# Fitting a nanobody to archaeal 7-cyano-7-deazaguanine synthase

This site on archaeal 7-cyano-7-deazaguanine synthase mixes acidic and basic side chains with small hydrophobic patches, mostly on helices and loops. A binder has to cover the nonpolar surface while compensating any charged group that it strips of water.

Target sequence: MSGSVVLLSSGLDSVVALKVALDEFDDILCLTFDYGQRAREREIERSKRIASHYDLAHRVIELSWLKSFGGALTDGSSLPEMSTVRLNDEPLTRESAKAVWVPARNLVFIAIAASFAENQSYDAIVTGFNREEALTFPDNSPEFIKSFNELLEHATLNHPYLYAPLGDLEKFEIVQRGVEIGAPLELSWSCYNEGPLPCGVCESCVRRKRAFDLAGFRDPTKVL

Starting nanobody (VHH): QVQLVESGGGLVQAGGSLRLSCVVSGSTERIITQGWYRQAPGKQRELVAAITRDDIPNYVDSVKGRFTISKDNAKKTVYLQMNSLKPEDTADYFCNLLFGSKGAQRVWGQGTQVTVSS

A model of the two together, with the target as the first chain:
Amino acid sequence: MSGSVVLLSSGLDSVVALKVALDEFDDILCLTFDYGQRAREREIERSKRIASHYDLAHRVIELSWLKSFGGALTDGSSLPEMSTVRLNDEPLTRESAKAVWVPARNLVFIAIAASFAENQSYDAIVTGFNREEALTFPDNSPEFIKSFNELLEHATLNHPYLYAPLGDLEKFEIVQRGVEIGAPLELSWSCYNEGPLPCGVCESCVRRKRAFDLAGFRDPTKVL
Amino acid sequence: QVQLVESGGGLVQAGGSLRLSCVVSGSTERIITQGWYRQAPGKQRELVAAITRDDIPNYVDSVKGRFTISKDNAKKTVYLQMNSLKPEDTADYFCNLLFGSKGAQRVWGQGTQVTVSS
Repeated sequence: MSGSVVLLSSGLDSVVALKVALDEFDDILCLTFDYGQRAREREIERSKRIASHYDLAHRVIELSWLKSFGGALTDGSSLPEMSTVRLNDEPLTRESAKAVWVPARNLVFIAIAASFAENQSYDAIVTGFNREEALTFPDNSPEFIKSFNELLEHATLNHPYLYAPLGDLEKFEIVQRGVEIGAPLELSWSCYNEGPLPCGVCESCVRRKRAFDLAGFRDPTKVL
Repeated sequence: QVQLVESGGGLVQAGGSLRLSCVVSGSTERIITQGWYRQAPGKQRELVAAITRDDIPNYVDSVKGRFTISKDNAKKTVYLQMNSLKPEDTADYFCNLLFGSKGAQRVWGQGTQVTVSS
């Protein structure tokens, strides 16, 4: 009986990755991390809703000590507004990445997930890493995945593996895959900000809009 | 070895209809979806419609309401009924299976040309 721990952040990529895991594994444990991120309440609420939709076990892991590490320079008070044209501006895109960087974040998340996977005797740790983010964030890269899998051979007794089923896909291809396999995209939350609706202007919202436009699908979520 | 053979393409006037068929042969374990993609000249291959193993159909917005995907498990055949065809529907149409364990894999047909004249 196969199983996996799925890192569920309620974003588009993690929701599609969850549906991939549902098609490939018999048992699923979802993990959502609360590390003081700007949209944490919405992320947790949507992740609970998504896990409940599939009747899946779900744990919210509080990492309050990370709050002071990430976003200190930006303090969460202001993020750059983006447009589709500005997404191609590499200096501006790098500035946005620095604003949201949390030191060693994925290393910490995946190490925690590995402990759960070993305890449950599950085969895999599933993440929504995609091709675009792999170019921007070193802890999403193929080399990071390879190195972490080598580490797991030594760090665990039952050797769960890190699995990024969307790793070769751009955002629009993830939308296509999600529609194709029936992922519940309407339940996802991509916005960096909290509010009754996604803001429509942060980098995450703009990248989501571009992805749905390129994929040929109307985004089922509303925007302010 | 899984093979997909498409048929039903051709030339049709705008407003007309075509029905594409895709016969699946060989052993397929753990089918996730069966579907259709299309590729117009100079464009990337795009999803048109897919049907999950639970018989849930999904469509790209530009064909919703005009195209219907269905399957006949006894005949191992997937159909795409295309109604109210427009010149922008002109493309090569490819049958596709998405299936696998430990990572999704795809099998493609050779394609069938659909040309919609104005």

All structures and outcomes here are model predictions, not experimental findings. Numbering is sequential along each chain and follows no antibody scheme. Residues belong to the binder unless marked as the target's.

At the start, T33, Y37, L47, A50 and R106 surround target E180. R53 forms a salt bridge with target D23, N58 hydrogen-bonds to the backbone of target V179, and V60 and D61 meet the target loop at G216–R218.

## Trial 1: D54→E, K102→R

D54 in CDR2 has no steady contact, and K102 in CDR3 rests against target Y161. With D54→E and K102→R, the design is expected to be a stronger binder and becomes the running best.

R102 adds a hydrogen bond to target Y161, while E54 sits near the like charge of target D23. T52 gains contact with target I181, and V60 and D61 release target G216. The new bond may help, but neither mutation is tested alone.

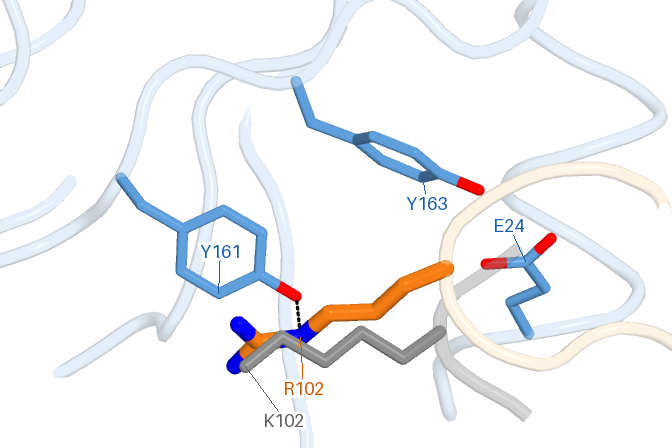
K102→R near target E24, Y161 and Y163, with the old side chain gray, the new one orange and target residues blue. Throughout, dashed lines are the polar contacts of just the one model drawn; the text follows the consensus of the predictions, so the two can differ.

## Trial 2: S101→F, A104→R

In CDR3, S101 only grazes target E24, and A104 target R177. Enlarging both, through S101→F and A104→R, is expected to give a weaker binder.

Both new side chains remain at the fringe, with R104 also brushing target Y163. They seem to add bulk without finding a partner.

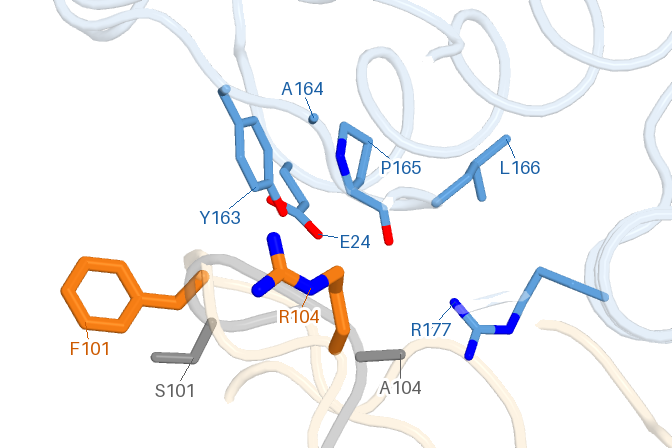
A104→R and S101→F near target E24, Y163 and R177.

## Trial 3: A50→V, L98→Y, G100→N, G103→S

A50 in CDR2 touches target E180. In CDR3, L98 lies against target R177, G100 skims target E24, and the G103 backbone hydrogen-bonds to target Y163. The variant is expected to be a far weaker binder.

V50 reaches target V179, but Y98 makes only glancing contacts, S103 holds none, and N58 loses its hydrogen bond. Four larger residues may be more than this surface accommodates.

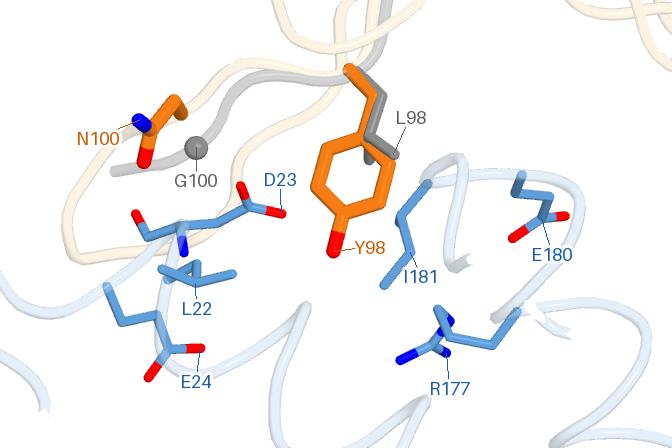
L98→Y and G100→N near target E24, R177 and E180, with the old binder laid onto the new pose.

## Trial 4: T52→S, G100→S, A104→V

T52 in CDR2 contacts target I181, while G100 and A104 hardly reach target E24 and R177. This combination is expected to be a stronger binder and is carried forward.

S52 keeps its contact, and S100 hydrogen-bonds to target E24. The V104 backbone takes over from G103 in bonding to target Y163. In CDR1, R30 gains a hydrogen bond to the backbone of target E24 and a salt bridge with target D26. Better pairing with this acidic stretch probably contributes.

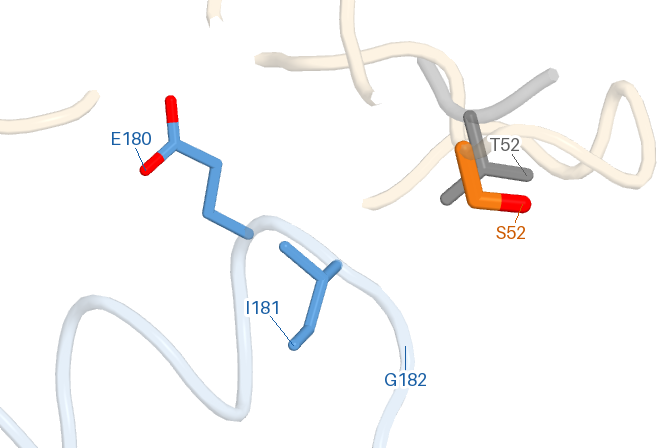
T52→S beside target E180, I181 and G182.

## Trial 5: R53→T, N58→H, L98→G

R53 leans on target D23, N58 bonds to the backbone of target V179, and L98 covers target R177. With all three replaced, a far weaker binder is expected.

No reliable pose emerges, so the new contacts are unknown. Disturbing three separate footholds at once is a plausible cause.

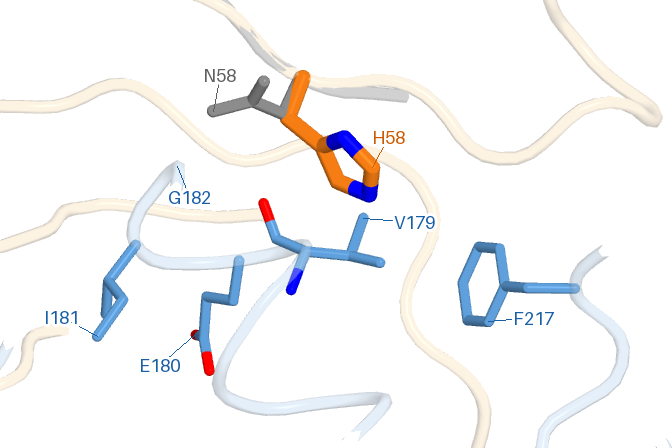
N58→H near target V179, E180 and F217, overlaid on the earlier design's pose.

## Trial 6: R30→D, Y59→M

R30 engages target E24 and D26, whereas Y59 in CDR2 only brushes target F217. The double mutant is expected to be a much weaker binder.

D30 has no steady contact, M59 stays marginal, and S100 loses its hydrogen bond to target E24. The charge reversal is the likelier cause, since an acidic patch should repel aspartate, though it is not isolated.

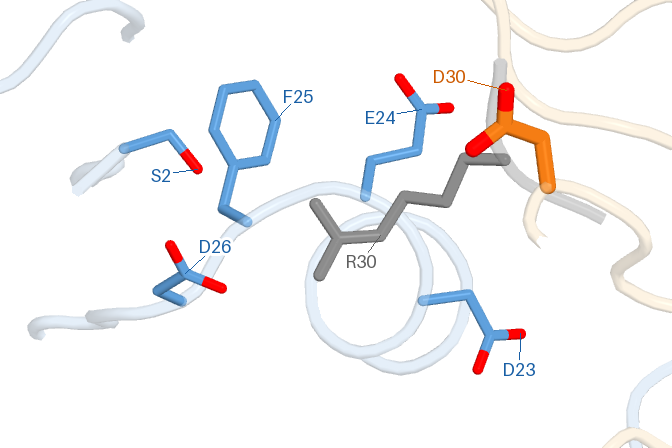
R30→D near target D23, E24 and D26.

## Trial 7: T33→F, S100→T, R106→H

T33 in CDR1 sits against target E180 and I181. S100 bonds to target E24, and R106 in CDR3 pairs with the charge of target E180. The result is expected to be a far weaker binder.

The complex cannot be placed with confidence. Phenylalanine may crowd target E180, and histidine, mostly uncharged, is a poor substitute in a salt bridge.

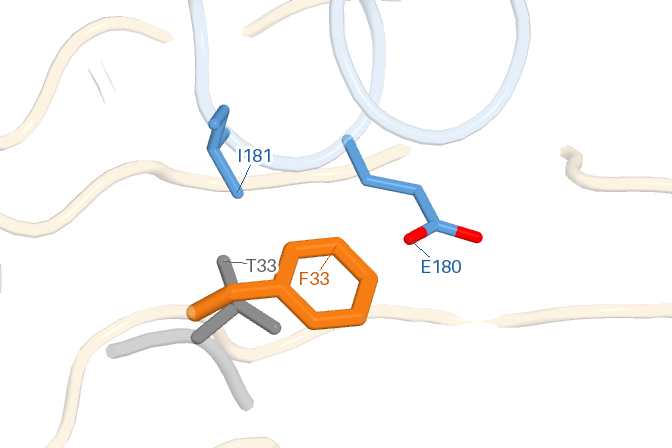
T33→F beside target E180 and I181.

## Trial 8: R30→F, R53→P, N58→Y, S100→Y

R30, R53 and S100 together hold target D23, E24 and D26, and N58 holds target V179. Three aromatic rings and a proline in their place are expected to make a much weaker binder.

There is no dependable pose to inspect. Losing two positive charges opposite an acidic stretch could account for part of the decline.

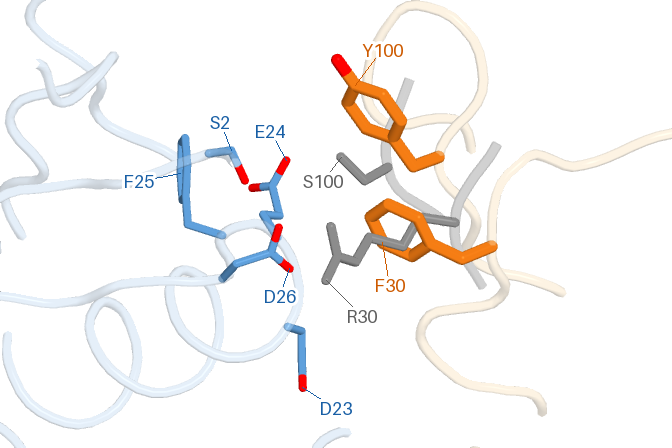
R30→F and S100→Y near target D23, E24 and D26, overlaid on the earlier design's pose.

## Trial 9: V104→E, R106→K

The V104 backbone bonds to target Y163, and R106 forms a salt bridge with target E180, close to target R177. This pair of mutations is expected to yield a weaker binder.

K106 preserves the bridge. E104 gains one with target R177 and touches target V20, but it also approaches target E24. The hydrogen bonds from position 104 and S100 disappear, and these losses, with repulsion between the glutamates, may outweigh the new ion pair.

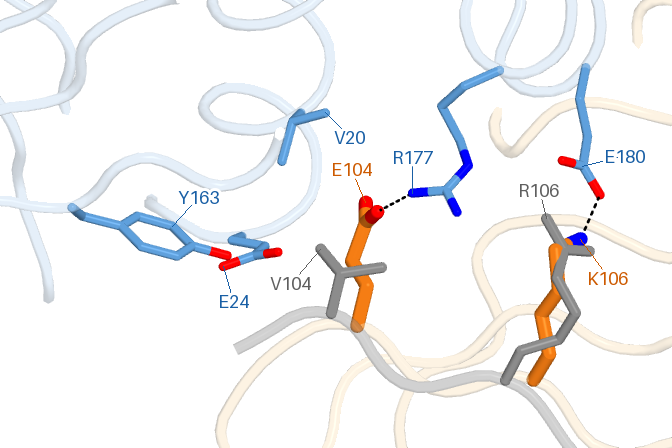
V104→E and R106→K among target V20, E24, Y163, R177 and E180.

## Trial 10: T33→Y, S52→I, Y59→L

T33 and S52 both touch target I181, T33 also meets target E180, and Y59 grazes target F217. The variant is expected to be a far weaker binder.

Its placement is uncertain. Larger side chains at 33 and 52 may keep the nanobody from settling against the target helix.

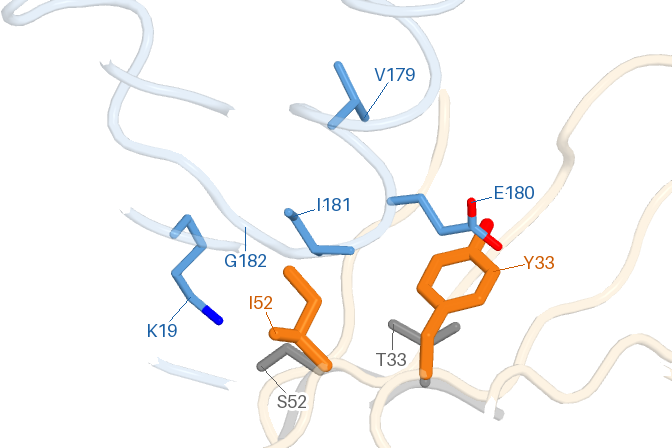
S52→I and T33→Y near target K19, E180 and I181, overlaid on the earlier design's pose.

## Trial 11: R30→I, N58→P, L98→E

R30 holds target E24 and D26, N58 bonds to target V179, and L98 rests on target R177. A much weaker binder is expected from these mutations.

No trustworthy pose is found. Isoleucine and proline lack the old side chains' hydrogen-bond donors, and any attraction between E98 and target R177 apparently fails to compensate.

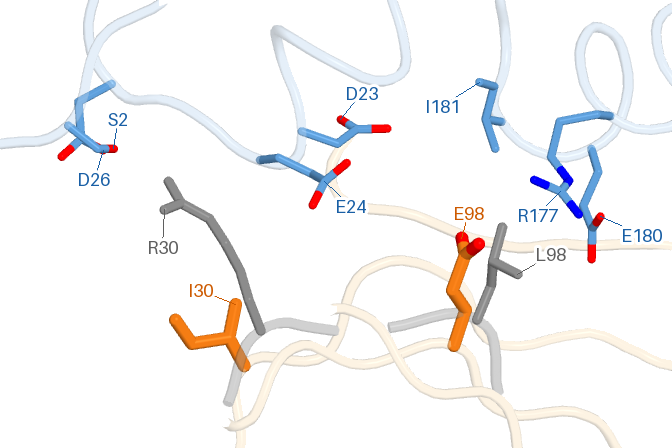
R30→I and L98→E near target E24, D26 and R177, overlaid on the earlier design's pose.

## Trial 12: I32→T, R53→G, E54→D

I32 in CDR1 spans target D23 and I181, and R53 also touches target D23. In the running best, E54 has a salt bridge with target K19. The trimmed design is expected to be a weaker binder.

D54 keeps that bridge and the G53 backbone bonds to target D23, but T32 loses target I181 and R30 loses its salt bridge. New hydrogen bonds from S52 and N58 seem not to repay those losses.

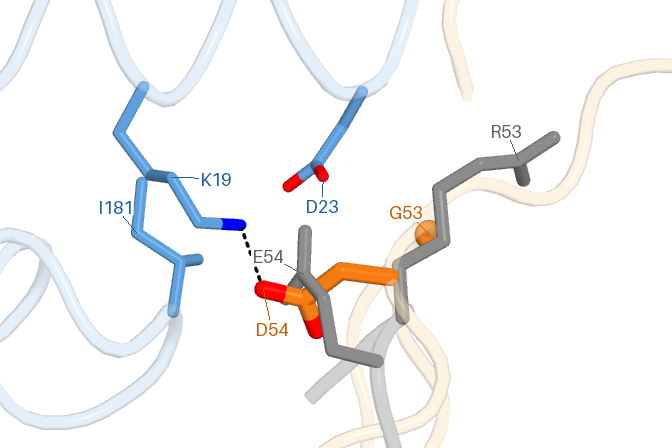
E54→D and R53→G near target K19, D23 and I181.

## Trial 13: A50→L, S52→N, G103→T, V104→I

A50 and S52 lie against target E180 and I181, respectively. G103 skims target E24 and Y163, and V104 bonds to the latter through its backbone. Enlarging all four is expected to produce a far weaker binder.

The prediction settles on no clear pose. Crowding near target E180 is plausible, in line with trials 3 and 10.

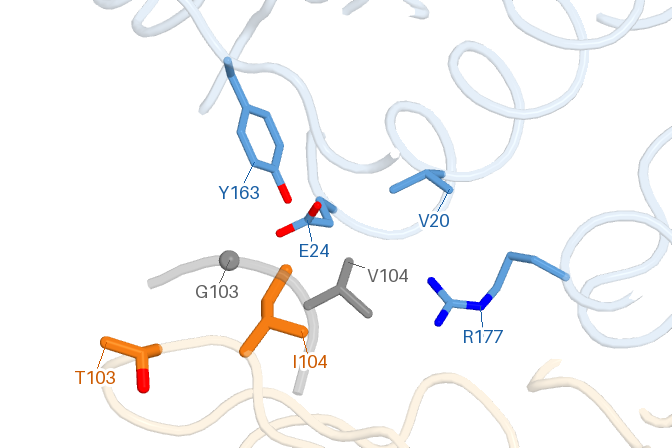
V104→I and G103→T near target E24, Y163 and R177, overlaid on the earlier design's pose.

## Trial 14: S52→V, G103→N

S52 contacts target I181, and G103 lightly touches target E24 and Y163. With S52→V and G103→N, the nanobody is expected to be a much weaker binder.

The new contacts cannot be read reliably. Branching at 52 may fit poorly, or CDR3 may need glycine's backbone freedom at 103.

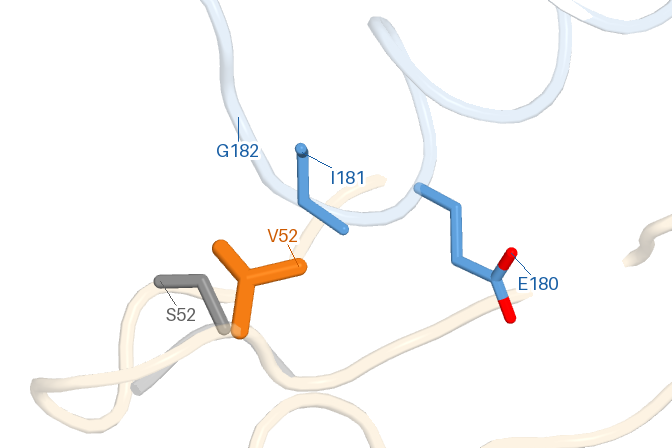
S52→V beside target E180, I181 and G182, overlaid on the earlier design's pose.

## Trial 15: R30→Y, Y59→V, S100→R, G103→K

R30 and S100 both bond to target E24, and R30 also pairs with target D26. Y59 and G103 make only faint contacts. This variant is expected to be a far weaker binder.

Y30 and R100 bond to the backbones of target D23 and E24, respectively, while V59 stays marginal and K103 finds no partner. The salt bridge at 30 is gone, and Y37, R53 and L98 lose packing, which suggests a poorer fit across the site.

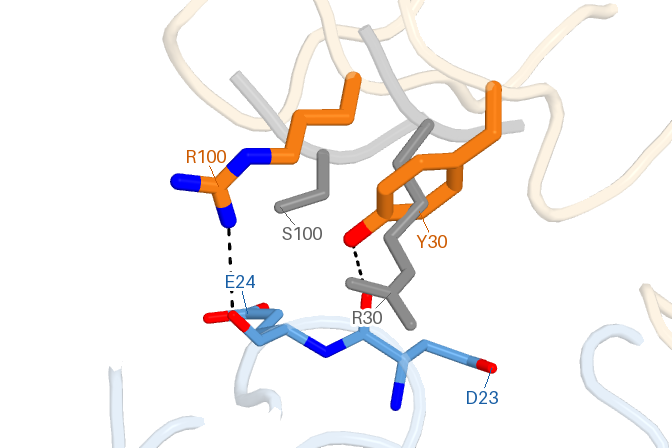
R30→Y and S100→R near target D23 and E24, with the old binder laid onto the new pose.

## Trial 16: T28→V, I32→M, T33→S, S100→T

T28 in CDR1 has no steady contact. I32 touches target D23 and I181, T33 touches target E180 and I181, and S100 bonds to target E24. The design is expected to be a stronger binder and becomes the running best.

M32 additionally reaches target V20, while S33 and R53 gain hydrogen bonds to the backbones of target E180 and D23. T100 keeps its bond, and V28 stays uninvolved. Longer reach at 32 and less bulk at 33 may improve the fit. S100→T also appears in trial 7, so its companions there look more responsible for that decline.

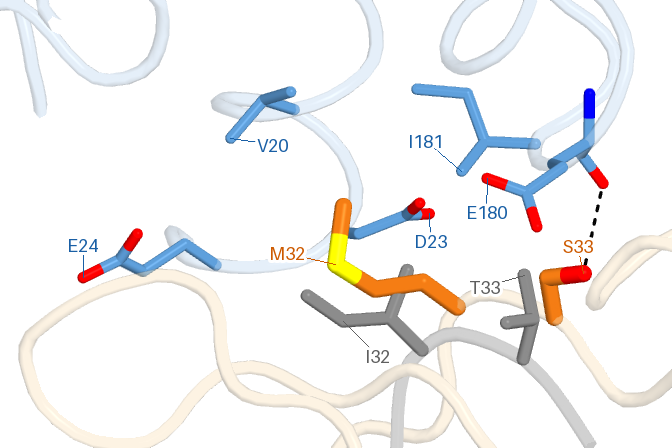
I32→M and T33→S among target V20, D23, E180 and I181.

## Trial 17: M32→I, S52→T, E54→D, T100→N

M32 covers target V20, D23 and I181, and S52 touches target I181. E54 pairs with target K19, and T100 bonds to target E24. Three reversions plus T100→N are expected to make a far weaker binder.

T52 and N100 retain their contacts, but I32 misses target V20, D54 misses target K19, and R30 loses its salt bridge. Shorter reach may matter, although D54 does reach target K19 in trial 12, so its effect probably depends on its neighbours.

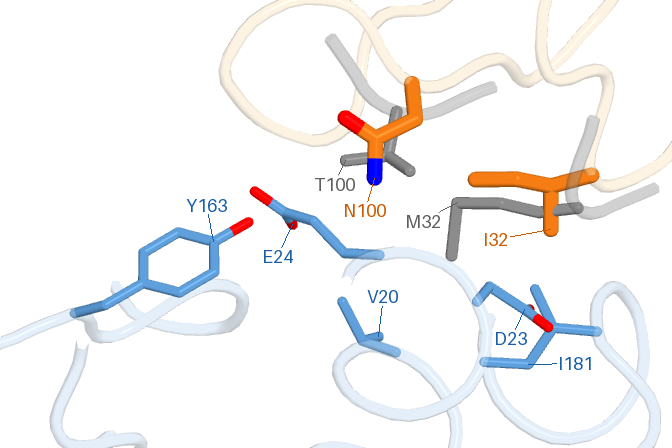
M32→I and T100→N near target V20, D23, E24 and I181.

## The overall best

The design from trial 16 is the overall best. It has a confidently predicted interface and is expected to be a far stronger binder than the start. It carries T28→V, I32→M, T33→S, T52→S, D54→E, G100→T, K102→R and A104→V.

Final sequence: QVQLVESGGGLVQAGGSLRLSCVVSGSVERIMSQGWYRQAPGKQRELVAAISREDIPNYVDSVKGRFTISKDNAKKTVYLQMNSLKPEDTADYFCNLLFTSRGVQRVWGQGTQVTVSS

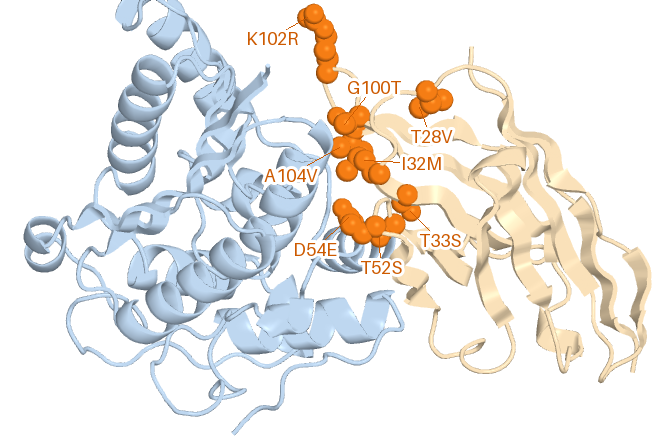
The whole final complex, with the target pale blue, the binder pale orange and side chains that differ from the start as orange spheres.

## What this target wants from a binder

Every trial combines mutations, so preferences at single positions are inferences. At target D23, E24 and D26, the predictions favor positive charges and hydrogen-bond donors: arginine at 30 and 53, and serine or threonine at 100. Nearby, methionine at 32 spans target V20 and I181, and glutamate at 54 pairs with target K19.

Around target E180 and I181, they favor small side chains, namely S33, A50 and S52. Y37 and R106 give target E180 its polar partners, N58 bonds to the backbone of target V179, and L98 lies along target R177.

The predictions disfavor bulk at 33, 50 and 52, and an acid at 30 or 104 near target E24. Every variant that replaces R30, N58, L98 or G103 is expected to be a far weaker binder. The favored changes are modest ones that extend contact while keeping these residues in place.